A leucine on a strand of the target, a lipocalin-like domain-containing protein, lay where the helix and loop of a 65-residue minibinder converged. All structures and binding effects described here came from prediction rather than measurement, and are presumably reasonable guesses.

Target sequence: MAITNTAIVDTTSKYIVQSKGIKDETDQIVVDAEKLSSGTNQSKVCLIECHFQIKGTGTLKLSAESETNDLSFTGNGKYGLRPDELKFGDDKIIKLTTDSNVESYLLITEFRRK

Starting binder: QSEEEYEERNGRLIMRVMFQRWQRKVNAGEASPADAPPQPTPAQASRATLREYEREDREYRRRYQ

A model of the two together, with the target as the first chain:
């Protein structure tokens, strides 16, 4: 089963997307900045915050090519970064991976476009 | 510019309300996170629907601060 993404906001400055899926998803694309409306090969995104609901005991990870460490989420919650603590602050593609203990998930992510 | 501001403001409102609604269903054991319906965009929502969402969001904040 692959990630299902639904764009809520896609403007020149913001991208908000609903992502949902299940266990055993690997490197699924949450956002590809180049493919957003008016995107170019210079387009990048900054993660502003995300809201997550994860059923089961598993871990949902967000990753980016330019980052050595992933963001990992379990359970239900909200992750919002202050500007001076941003992870994934200058990336083209953000990816999602779920382990075998994620029964299902809903993730809503807000990006600032750059 | 003003169209983008409208879309961004109302998109965040829709996101908050729809997430709150689905969270309650999942917490009650009535739904799975992955079964959440696609959220409507700001362009798809009527003004009456947006007013309803504003009232609902105000009620949530009042109740839960």
């Amino acid at each position: 089963m692959a990630i299902t993404n639904t764009a809520i906001v896609d403007t020149t400055s913001k991208y908000i997307v609903q992502s949902k899926g299940i266990k055993d998803e690997t490197d699924q694309i949450v956002v590809d900045a180049e493919k957003l409306s008016s995107g170019t090969n210079q387009s990048k995104v900054c993660l502003i915050e995300c809201h997550f609901q994860i059923k089961g005991t598993g871990t949902l990870k967000l990753s980016a090519e330019s980052e050595t460490n992933d963001l990992s989420f379990t359970g239900n919650g909200k992750y919002g970064l202050r500007p001076d603590e941003l992870k994934f602050g200058d990336d083209k593609i953000i990816k999602l991976t779920t382990d075998s203990n994620v029964e299902s998930y809903l993730l809503i992510t807000e990006f600032r476009r750059k | 510019q003003s169209e983008e501001e409208y879309e961004e403001r109302n998109g965040r409102l829709i996101m908050r309300v729809m997430f709150q609604r689905w969270q309650r269903k999942v917490n009650a054991g009535e739904a799975s996170p992955a079964d959440a319906p696609p959220q409507p965009t700001p362009a798809q929502a009527s003004r009456a629907t947006l007013r309803e969402y504003e009232r609902e969001d105000r009620e949530y904040r009042r109740r839960y601060q």

That leucine, target Leu106, met Phe19 and Trp22 from the binder's first helix and Pro33 and Ala36 from the following loop. Near the start of the helix, binder glutamates engaged the target loop spanning Thr11 to Ser13. Each design edited the template, the best binder so far, which was initially the starting sequence.

## Design 1

Changing loop proline 37 to glutamate was predicted to weaken binding. The proline's backbone had hydrogen-bonded to target Gln18, and the variant could not be placed reliably. The ring may have held the loop in shape for that bond.

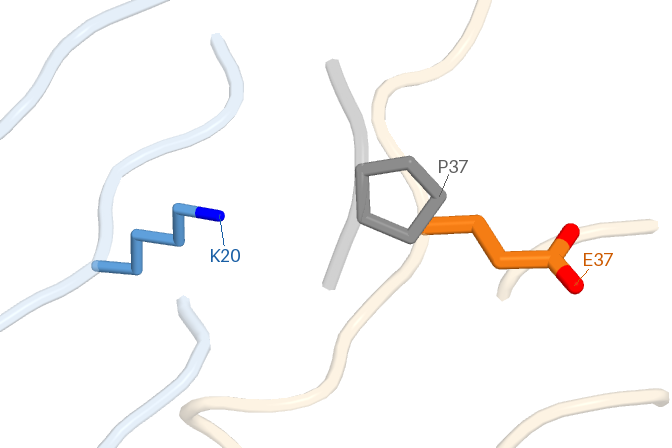
Proline 37 to glutamate near target Lys20, with the old side chain gray, the new one orange and target residues blue. In every panel, a dashed line is a polar contact in that particular model; the text counts only contacts that most of the models share.

## Design 2

With helix asparagine 27 changed to glutamate, the binder came out behind in the prediction. Asn27 had only grazed target Asn76, so its contacts did not explain why the binding mode became uncertain.

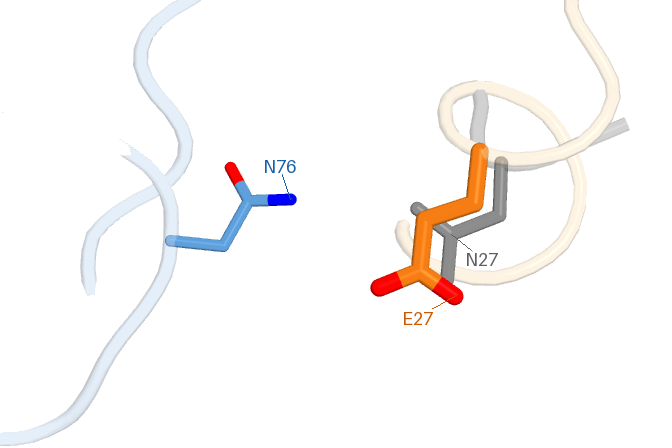
Asparagine 27 to glutamate beside target Asn76.

## Design 3

Editing proline 37 to tryptophan gave much weaker predicted binding. No dependable complex emerged. Since both an acidic and an aromatic replacement fared poorly, proline's restraint on the backbone near target Gln18 was probably what mattered.

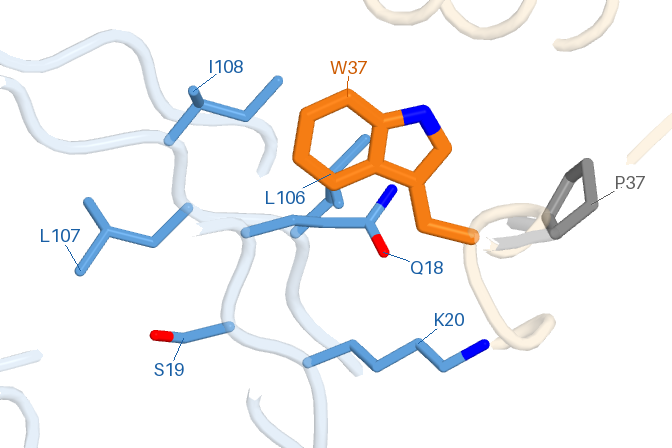
Proline 37 to tryptophan, overlaid on the template's pose near target Gln18, Lys20 and Leu106.

## Design 4

The edit of loop proline 40 to tyrosine came out far behind in the prediction. Pro40 had scarcely reached target Ile8, yet the variant had no clear placement, which suggested a role in shaping the loop.

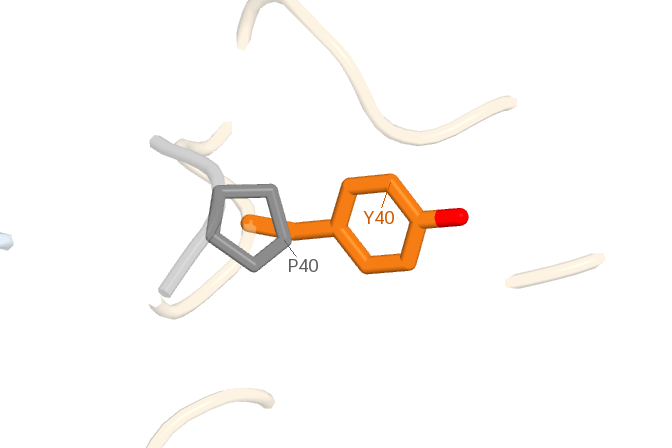
Proline 40 to tyrosine, with no target residue near enough to draw.

## Design 5

Two helix edits, methionine 18 to glutamate and tryptophan 22 to glutamine, were together predicted to tighten binding, and both entered the template. Position 18 had no persistent target contact before or after, while Gln22 rested against target Leu106 as tryptophan had. Binder Phe19 gained a backbone hydrogen bond to target Gln53. The helix may have seated better, but neither edit could be credited alone.

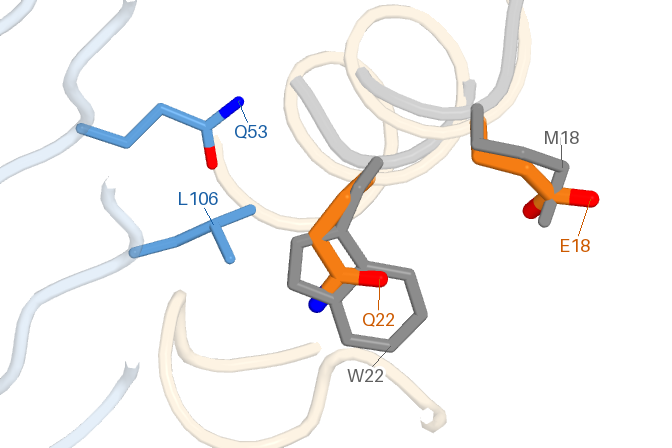
Methionine 18 to glutamate and tryptophan 22 to glutamine, with target Gln53 and Leu106.

## Design 6

After loop serine 32 was changed to glycine, the design was predicted to bind much more weakly. Ser32, initially hydrogen-bonded to target Ser104, only brushed it in this template. The variant's position was uncertain, perhaps because glycine loosened the backbone just before binder Pro33.

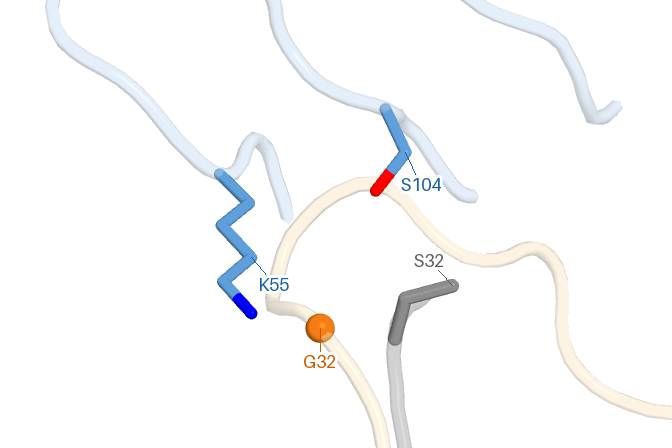
Serine 32 to glycine, overlaid on the template's pose near target Lys55 and Ser104.

## Design 7

Changing helix glutamine 23 to leucine put the design ahead in the prediction, and it became the template. Both side chains lay against target Gln53. Leucine may have covered that residue's methylene groups at a lower cost in shed water, while also favoring the helix.

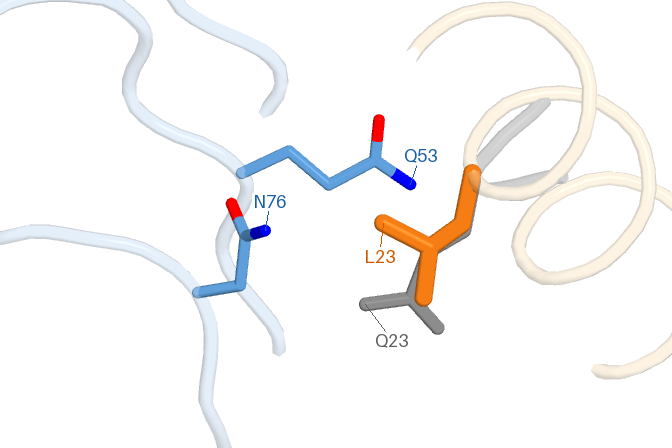
Glutamine 23 to leucine beside target Gln53 and Asn76.

## Design 8

Predicted binding fell sharply on editing leucine 23 to arginine. Packing against target Gln53 gave way to an unresolved binding mode. A long, charged side chain apparently did not suit a space that had accepted neutral glutamine and leucine.

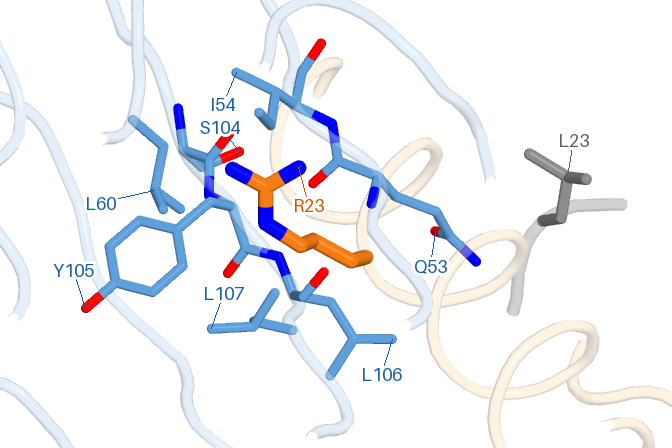
Leucine 23 to arginine, overlaid on the template's pose near target Gln53, Ser104 and Leu106.

## Design 9

A design changing loop proline 33 to leucine was predicted to bind far more weakly. Pro33 had nestled among target Gln53, Lys55, Ser104, Tyr105 and Leu106. Leucine yielded no trustworthy arrangement, suggesting that hydrophobicity alone could not replace the compact ring.

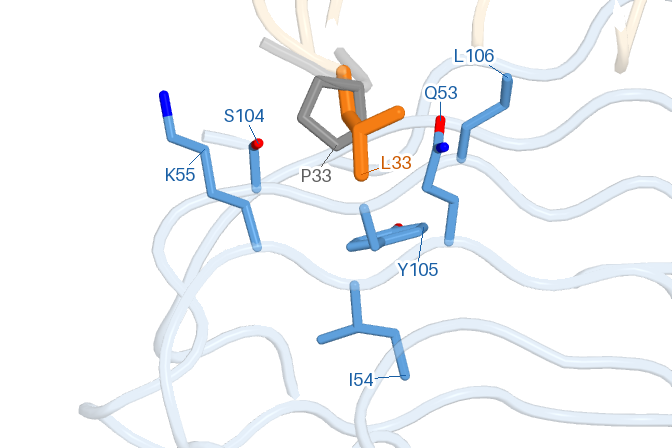
Proline 33 to leucine among target Gln53, Lys55, Tyr105 and Leu106.

## Design 10

Switching helix glutamate 4 to arginine left the binder far behind in the prediction. Glu4 had packed against target Thr11 and Thr12, hydrogen-bonding to the latter's side chain and backbone. The variant lacked a convincing fit, plausibly because arginine cannot accept hydrogen bonds as a carboxylate does.

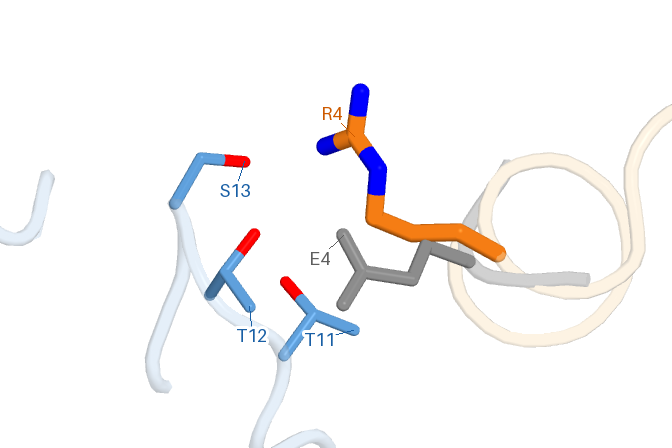
Glutamate 4 to arginine, overlaid on the template's pose near target Thr11, Thr12 and Ser13.

## Design 11

Much weaker binding was predicted for proline 33 to glutamine. Without the ring against target Tyr105 and its neighbors, the binder's placement was doubtful. A flexible polar side chain seemed no more able to substitute than leucine.

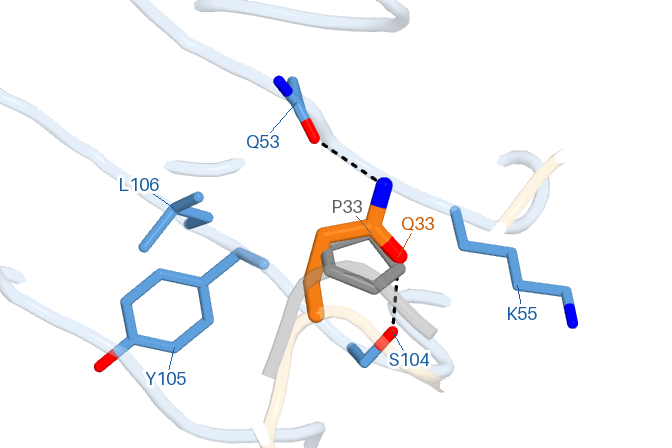
Proline 33 to glutamine near target Gln53, Ser104 and Tyr105.

## Design 12

The edit of proline 33 to phenylalanine came out far behind in the prediction. The aromatic ring produced no reliable fit on the patch around target Tyr105. Together, the replacements pointed to a need for proline's small size and rigid backbone.

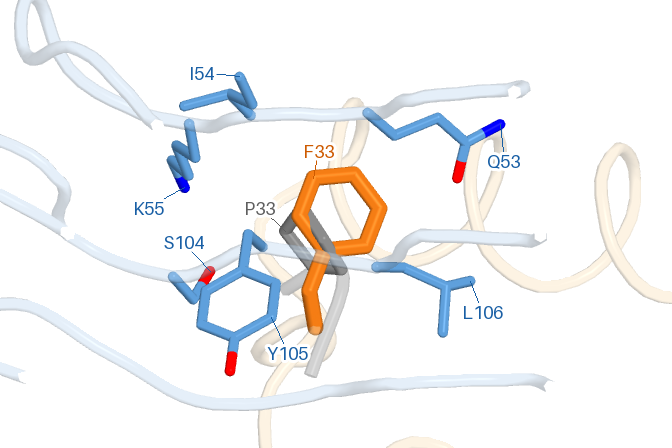
Proline 33 to phenylalanine near target Lys55, Tyr105 and Leu106.

## Design 13

With helix glutamate 8 changed to histidine, the design was predicted to bind much more weakly. Glu8 had hydrogen-bonded to target Thr11 and Ser13 and leaned on Thr11 and Lys14. The complex became uncertain, perhaps because histidine lacked the carboxylate's geometry and its negative charge beside the lysine.

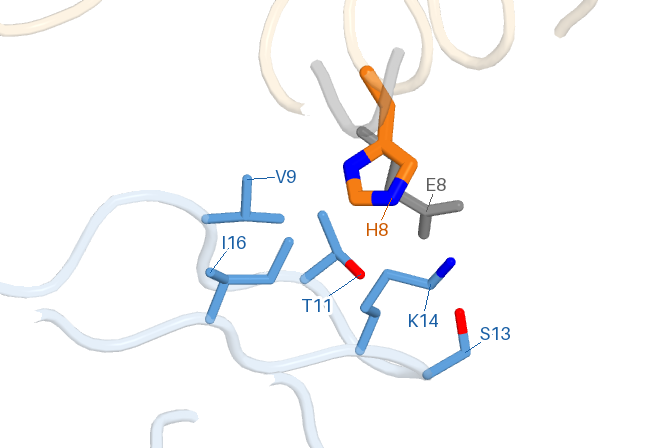
Glutamate 8 to histidine beside target Thr11, Ser13 and Lys14.

## Design 14

Combining glutamate 8 to asparagine with alanine 36 to tyrosine greatly weakened predicted binding. In the binder's loop, Ala36 had touched target Leu106 and made a backbone hydrogen bond to target Lys20. The variant had no settled position. Asparagine may have fallen short of target Thr11 and Ser13, or tyrosine may have crowded the interface; the effects could not be separated.

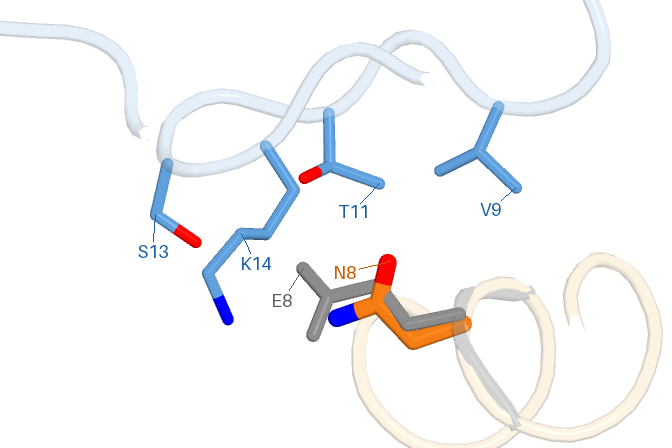
Glutamate 8 to asparagine, overlaid on the template's pose near target Thr11, Ser13 and Lys14.

## Design 15

Editing alanine 36 to serine put the design behind in the prediction. Serine kept the contacts with target Lys20 and Leu106 and added a hydrogen bond to target Gln18. That bond may not have repaid the cost of burying a hydroxyl beside leucine.

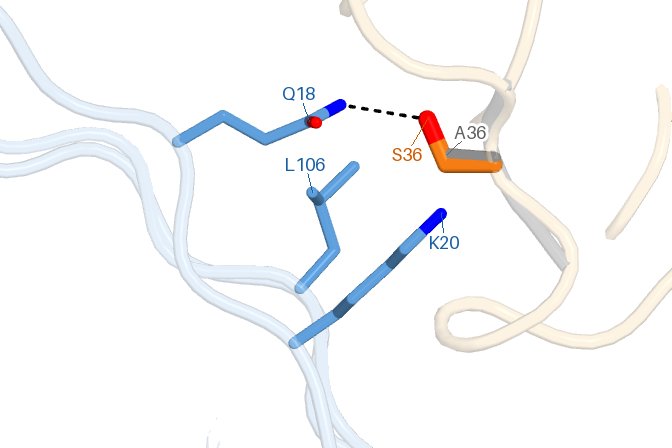
Alanine 36 to serine among target Gln18, Lys20 and Leu106.

## Design 16

The helix edits glutamate 7 to aspartate and glutamine 22 to isoleucine together gave weaker predicted binding. Glu7 had packed against target Thr11, whereas the shorter Asp7 only skimmed target Val9 and Thr11. Ile22 still met target Leu106. Reduced packing or the lower helix propensity of either new residue could have contributed.

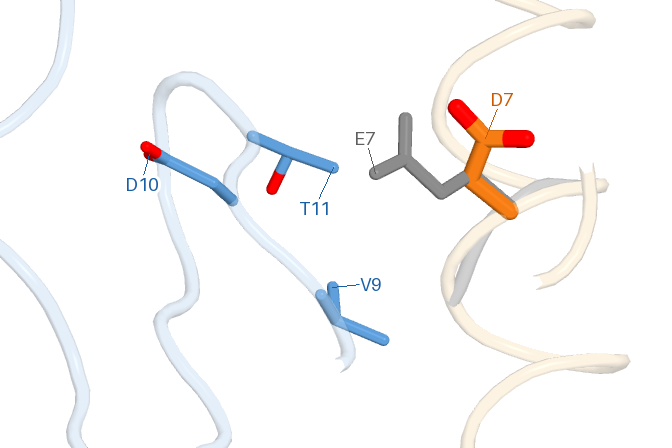
Glutamate 7 to aspartate near target Val9, Asp10 and Thr11.

## Design 17

On changing loop glutamine 39 to phenylalanine, the design was predicted to bind more tightly and became the template. Glutamine had rested on target Ile8; phenylalanine also reached target Gln18 and Ile108 and made a backbone hydrogen bond to Gln18. Its ring probably covered the nonpolar isoleucines better. Elsewhere, binder Leu23 gained packing against target Asn76 and binder Pro38 against target Thr6, while binder Met15 lost its contact with Ile8.

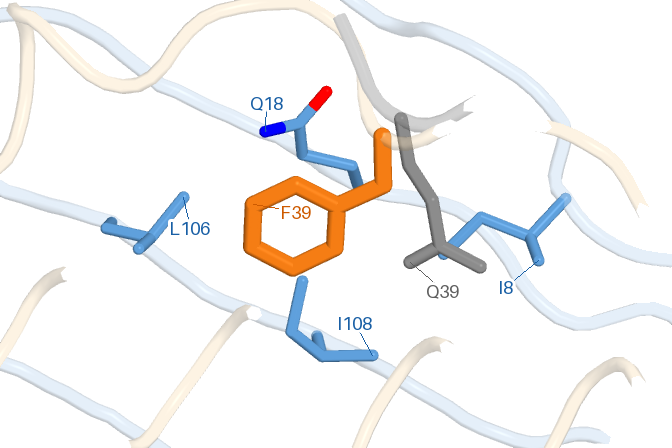
Glutamine 39 to phenylalanine among target Ile8, Gln18 and Ile108.

## Design 18

Changing loop threonine 41 to methionine left the design far behind in the prediction. Thr41 had sat against target Ile8, and the variant could not be positioned with confidence. The short, branched side chain may have fitted this edge better than a long, flexible one.

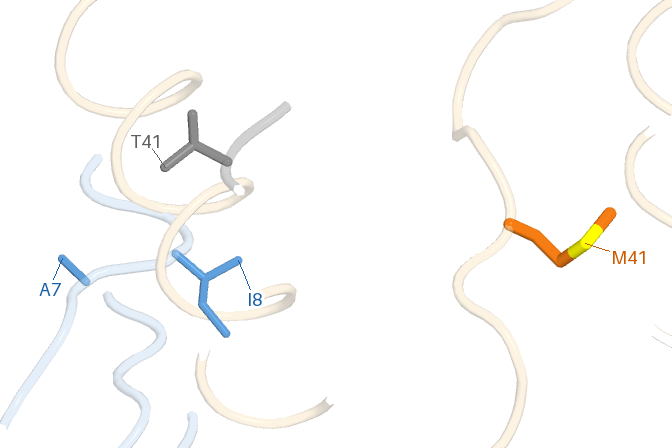
Threonine 41 to methionine, overlaid on the template's pose near target Ala7 and Ile8.

## What the predictions favored

Design 17 was the best overall, with a confidently modelled interface, and came out far ahead of the starting binder in the prediction. It carried methionine 18 to glutamate, tryptophan 22 to glutamine, glutamine 23 to leucine and glutamine 39 to phenylalanine.

Final binder: QSEEEYEERNGRLIMRVEFQRQLRKVNAGEASPADAPPFPTPAQASRATLREYEREDREYRRRYQ

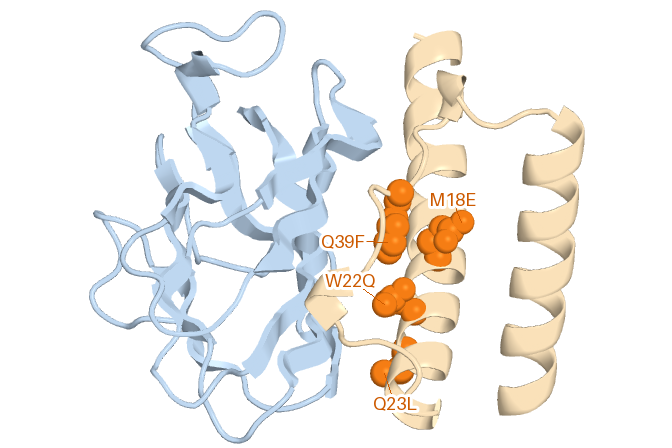
The final complex, with the target pale blue, the binder pale orange and side chains differing from the start as orange spheres.

At the target's Thr11 to Ser13 loop, the predictions favored hydrogen-bonding glutamates at binder positions 4 and 8, with Glu7 packed alongside. Across the strands they favored nonpolar cover: leucine at 23 against target Gln53, and phenylalanine at 39 over target Ile8 and Ile108. Binder Met15 and Phe19 covered target His51 and Ile108, and binder Arg12 formed a salt bridge with target Glu110, although these positions were never varied.

Around target Leu106, the preferred binder kept compact Pro33 and Ala36 and did not need an aromatic residue at 22. The predictions argued against replacing the loop prolines at 33, 37 and 40, and against arginine at 4 or 23, histidine at 8, glutamate at 27, glycine at 32, serine at 36 and methionine at 41.